Engineer: The target is a histidine phosphatase family protein from Pseudomonadota: MIFSLLRHGDTGHSGFRGRLDDPLTALGWQQMEQSVALWRGDRILCSPRERCQRFAKNMATRLRLPLTVDERFSELDFGLWEGHTAAELIQKDPQTLAAFWRDPWQHPPPEGETLEHFCERVEAGWIELGQQCAGQTVLLITHGGVIRLLHHRLNQTRRSDFLTYPVPHGSLHVVNDWTKNESHPA

The starting design is a 90-residue minibinder: GPRWEGDILILRIPTRDDDGNLVIVTVIATRDGDIITLRFRFLGHTVRVKIKKSKFDPATEIETLAALASALINNVQNSGVDITVEVKDN

Analyst: Every structure and binding outcome here comes from computation rather than experiment.

Engineer: Does the binder mutant with L68W and Q77G bind more tightly than the starting design?

Analyst: No, predicted binding is far weaker. The binder's Leu68, on its helix, nestles among the target's Ile90, Pro94, Leu97 and Ala98, while its Gln77 rests against target Pro166. Tryptophan may be too bulky for that patch, and glycine may loosen the helix. The mutant cannot be placed reliably on the target, so both explanations are tentative.

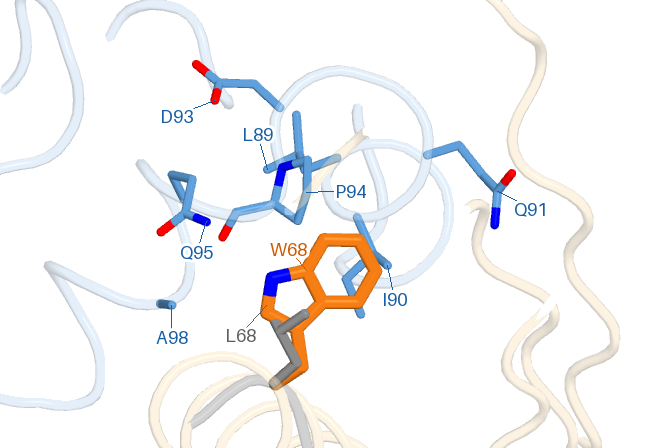
L68W is overlaid on the earlier pose near target Ile90, Pro94 and Ala98, with the old side chain gray, the new one orange and target residues blue. Throughout, dashed lines are the polar contacts of just the one model drawn; the description keeps to bonds found in a majority of the models.

Engineer: Suppose someone swaps in L68V and N74L. Is that an upgrade?

Analyst: No, the prediction is more of a wash. The binder's shorter Val68 keeps target Ile90 and Pro94 but no longer reaches Leu97 or Ala98. Further along the binder's helix, Leu74 retains target Trp101 and adds Leu163. The losses and gains may offset each other, and the starting design remains the current lead.

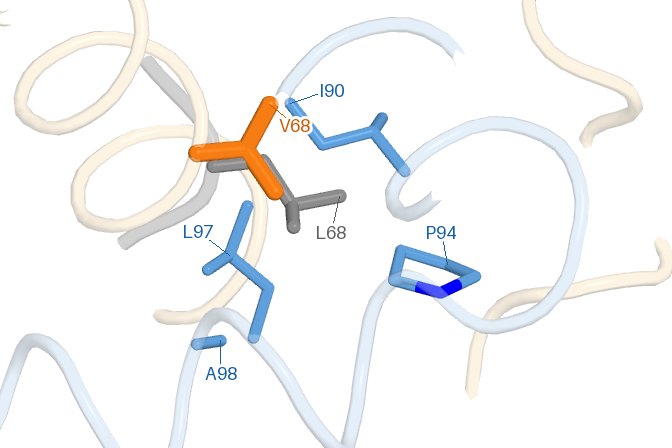
L68V is shown with target Ile90, Pro94, Leu97 and Ala98.

Engineer: Would N74M with N75E count as affinity maturation?

Analyst: Yes, predicted affinity rises greatly, and this mutant becomes the current lead. Where binder Asn75 only leans on target Ala86, Glu75 also meets target Thr85 and hydrogen-bonds to the backbone of Ala86 and Ala87. Backbone NH groups at the start of a helix often lack partners, so a carboxylate plausibly suits this spot. Binder Met74 keeps target Trp101 and adds Thr164, so either mutation could contribute.

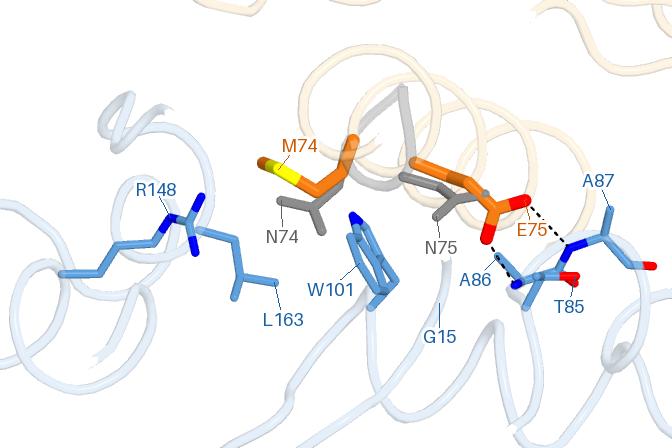
N75E and N74M appear with target Thr85, Ala86, Ala87 and Trp101.

Engineer: Is binding worse or better with A67I and L68P?

Analyst: Far worse, by prediction. Binder Ile67 keeps target Ala98 and adds Trp101, but binder Pro68 holds only target Ile90. The binder's Ala71 also loses target Leu97. Proline cannot donate a backbone hydrogen bond, so it probably distorts the helix while leaving much of the hydrophobic patch uncovered.

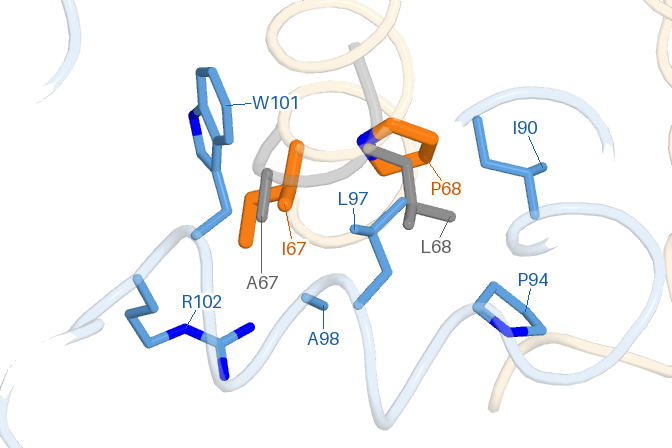
L68P and A67I are shown with target Ile90, Leu97, Ala98 and Trp101.

Engineer: Could you say whether A71I with E86D is favourable?

Analyst: It is predicted to be neutral, so neither mutation is kept. On the binder's helix, Ile71 touches the same target residues as alanine, Leu97 and Trp101, so the extra bulk finds no new partner. The binder's loop residue 86 goes from grazing target Gln91 to making a backbone hydrogen bond with it, without evident net benefit.

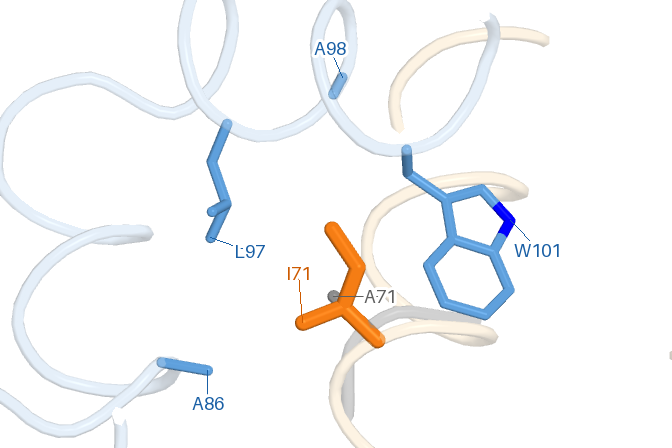
A71I is drawn with target Ala86, Leu97, Ala98 and Trp101.

Engineer: Explain whether the mutant with D57I and L68K gains or loses affinity against the current lead.

Analyst: It loses a great deal of predicted affinity. Asp57, in a binder loop, only brushes target Gln95, whereas binder Leu68 covers the hydrophobic patch. Burying lysine's charge there is the likelier problem, though there is no dependable model of this complex to check.

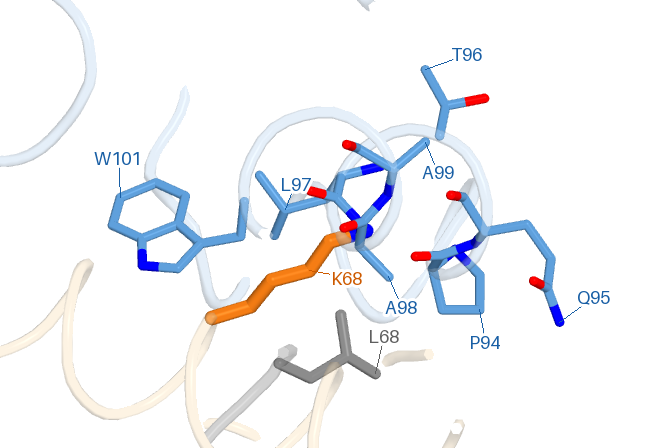
L68K is overlaid on the earlier pose beside target Pro94, Leu97, Ala98 and Trp101.

Engineer: Does the binder hold on more tightly with L72S and E75Q?

Analyst: No, computed binding is much weaker. The binder's helical Leu72 lies against target Ala87 and Ile90, while the small, polar serine scarcely reaches Ile90. Binder Leu68 loses that residue too. Binder Gln75 keeps the backbone hydrogen bonds but gives up the charge and the contact with target Thr85. Lost packing and lost charge may both matter.

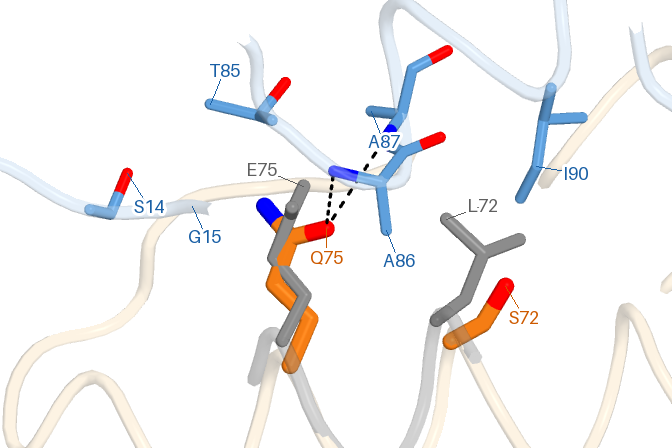
E75Q and L72S appear with target Thr85, Ala86, Ala87 and Ile90.

Engineer: Suppose M74N and V87P go in. Is that an upgrade?

Analyst: Yes, a predicted upgrade, and the current lead now carries Glu75 and Pro87, with Asn74 restored. Binder Asn74 keeps target Trp101 but drops Thr164, and the binder's loop residue 87 only skims target Gln91 before and after. These contacts don't explain the gain. Proline might stiffen the loop, and Met74 appears dispensable.

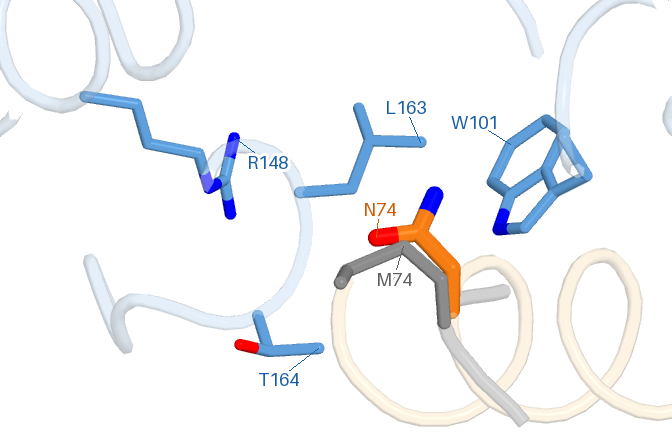
M74N is shown with target Trp101, Arg148, Leu163 and Thr164.

Engineer: Would E63Y with T64L mature affinity?

Analyst: No, it sharply erodes predicted affinity. Early in the binder's helix, Glu63 forms a salt bridge with target Arg102, and its neighbour Thr64 makes only glancing contacts. Tyrosine cannot supply the negative charge, and leucine may crowd the interface. No trustworthy bound arrangement emerges to separate those possibilities.

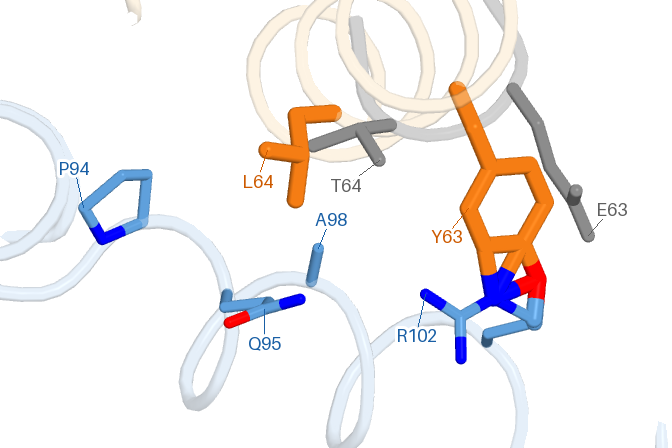
T64L and E63Y are drawn with target Pro94, Gln95, Ala98 and Arg102.

Engineer: Is binding worse or better with I24T and T64V?

Analyst: Neither; modelled binding is about the same, and the current lead stays. Binder position 24, on a strand, has no lasting contact with the target in either form. Binder Val64, similar in shape to threonine but nonpolar, settles against target Gln95 and Ala98. That added packing brings the pair no clear advantage.

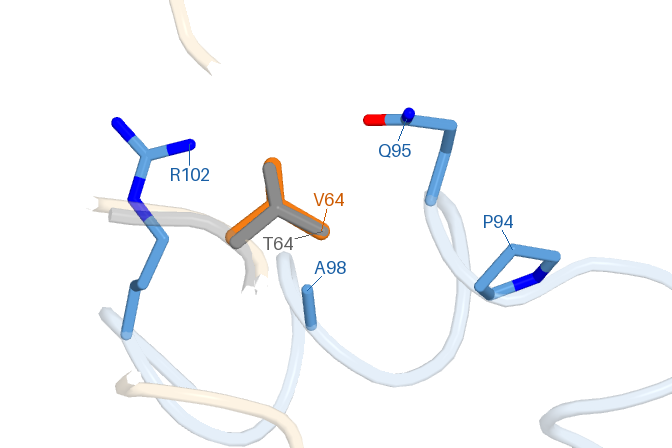
T64V appears with target Pro94, Gln95, Ala98 and Arg102.

Engineer: Is E63K with S70N a favourable change?

Analyst: No, it is predicted to be unfavourable. Binder Lys63 loses the salt bridge and puts a positive charge near target Arg102, which probably repels it. On the same binder helix, Asn70 barely meets target Trp101, which the serine rests against. Either loss could account for the decline.

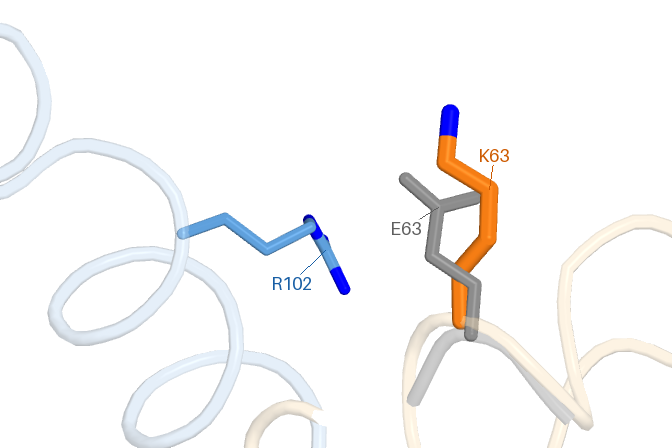
E63K is shown with target Arg102.

Engineer: Does the mutant with L68E and P87I gain or lose affinity?

Analyst: It loses heavily in the prediction, and its position on the target is uncertain. Glutamate at binder position 68 would have to shed water to occupy leucine's place against target Ile90 and Leu97, a cost it shares with lysine. Removing the binder's loop proline may add to the damage.

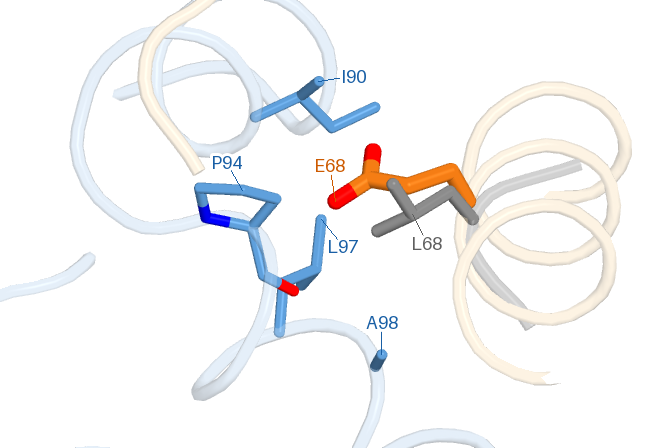
L68E is overlaid on the earlier pose with target Ile90, Pro94, Leu97 and Ala98.

Engineer: Do E75S and P87H give tighter binding than the current lead?

Analyst: No, binding is expected to be weaker. Binder Ser75 hardly touches target Ala86 and seems too short for glutamate's hydrogen bonds to the target backbone. Binder His87 makes no steady contact where proline skims target Gln91, so an effect on the loop is also possible.

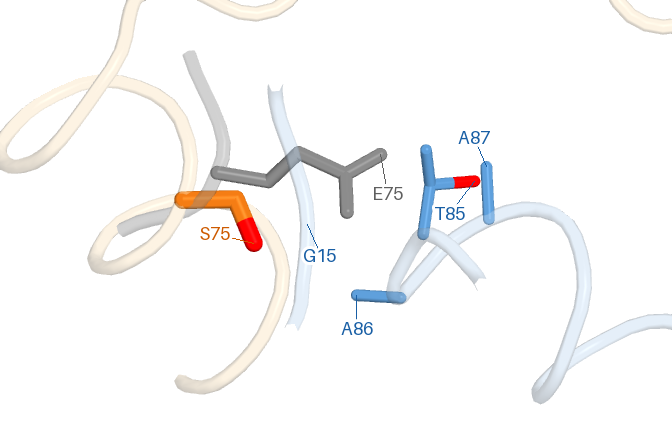
E75S is drawn with target Gly15, Thr85, Ala86 and Ala87.

Engineer: Suppose the mutations are I51R and E75Y. Is that an upgrade?

Analyst: No, a large predicted downgrade, with no convincing bound structure. Ile51, on a binder strand, sits against target Ile90, so arginine would bring a charge to a nonpolar contact. At binder position 75, tyrosine's bulky ring is unlikely to reproduce glutamate's fit against the target backbone.

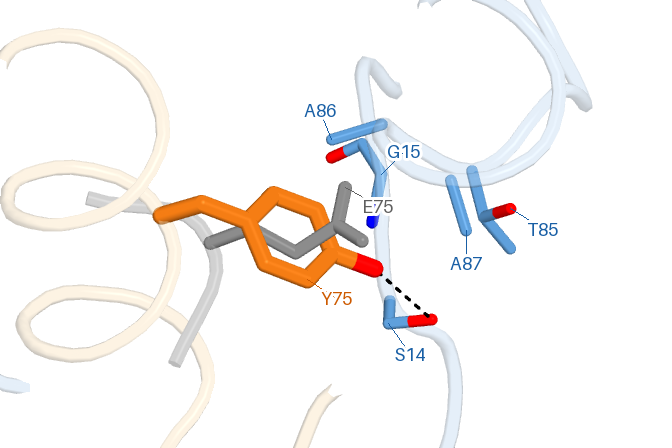
E75Y appears with target Ser14, Thr85, Ala86 and Ala87.

Engineer: Would E75V with I83M be an affinity-maturing change?

Analyst: No, computed affinity falls steeply. Binder Val75 has no side-chain atoms that can hydrogen-bond, and it only grazes target Ala86. On a binder strand, Met83 loses isoleucine's faint contact with target Ala87. The missing hydrogen bonds are a likely cause, though contacts also shift elsewhere, with binder Asp18 leaving target Pro168.

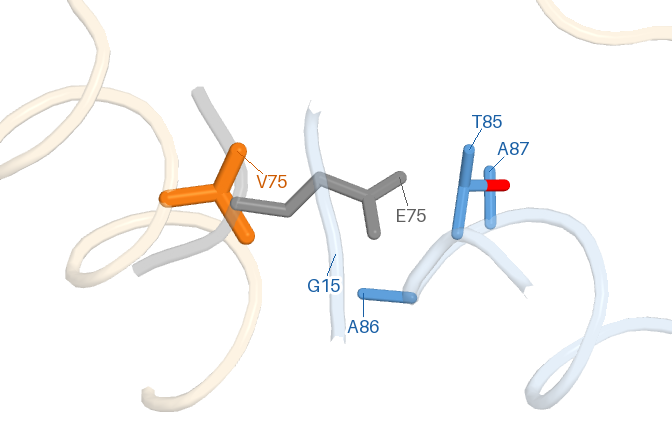
E75V is shown with target Gly15, Thr85, Ala86 and Ala87.

Engineer: Is binding worse or better with G20P and L68I?

Analyst: Neither; the prediction is essentially unchanged. Binder Ile68, like valine, keeps target Ile90 and Pro94 while losing Leu97 and Ala98. Pro20, on a binder strand, meets target Pro166 more fully than glycine does, and binder Phe56 and Thr64 pick up target Pro94. Those additions may compensate.

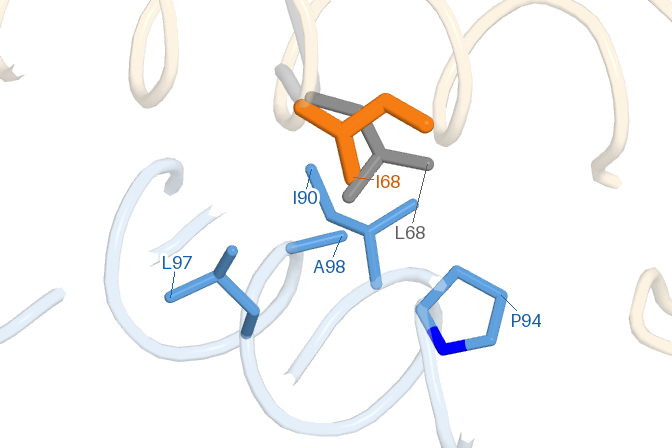
L68I is drawn with target Ile90, Pro94, Leu97 and Ala98.

Engineer: Which design is best overall?

Analyst: The current lead, which differs from the start by N75E and V87P and is predicted to bind far better, with a confidently modelled interface: GPRWEGDILILRIPTRDDDGNLVIVTVIATRDGDIITLRFRFLGHTVRVKIKKSKFDPATEIETLAALASALINEVQNSGVDITVEPKDN

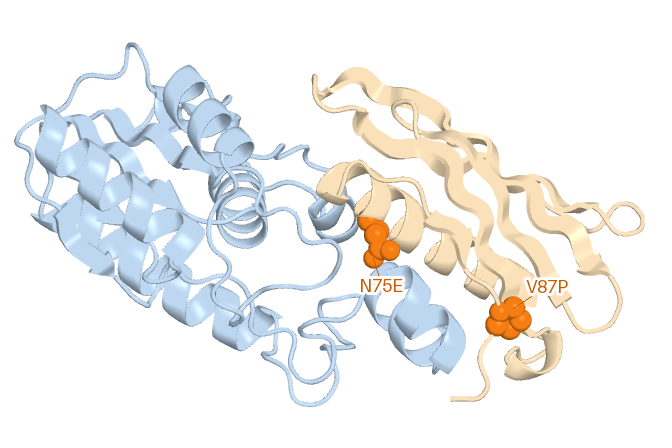
The final complex shows the target in pale blue and the binder in pale orange, with the N75E and V87P side chains as orange spheres.

Engineer: What does this target want from a binder?

Analyst: The predictions favour a helix with an aliphatic centre and a glutamate on either side, although paired mutations make each position's role an inference. Binder Leu68 covers target Ile90, Pro94, Leu97 and Ala98, supported by the binder's Leu72 and Ile51, and valine or isoleucine seems tolerable at 68. Binder Glu75 has the reach and charge to meet the backbone of target Ala86 and Ala87, while binder Glu63 pairs with target Arg102. The best design also has Ser70, Ala71 and Asn74 against target Trp101, plus a proline at binder position 87 whose role is unclear.

The predictions argue against charge, proline or a large ring at binder position 68, polar replacements at 51 or 72, and giving up either glutamate.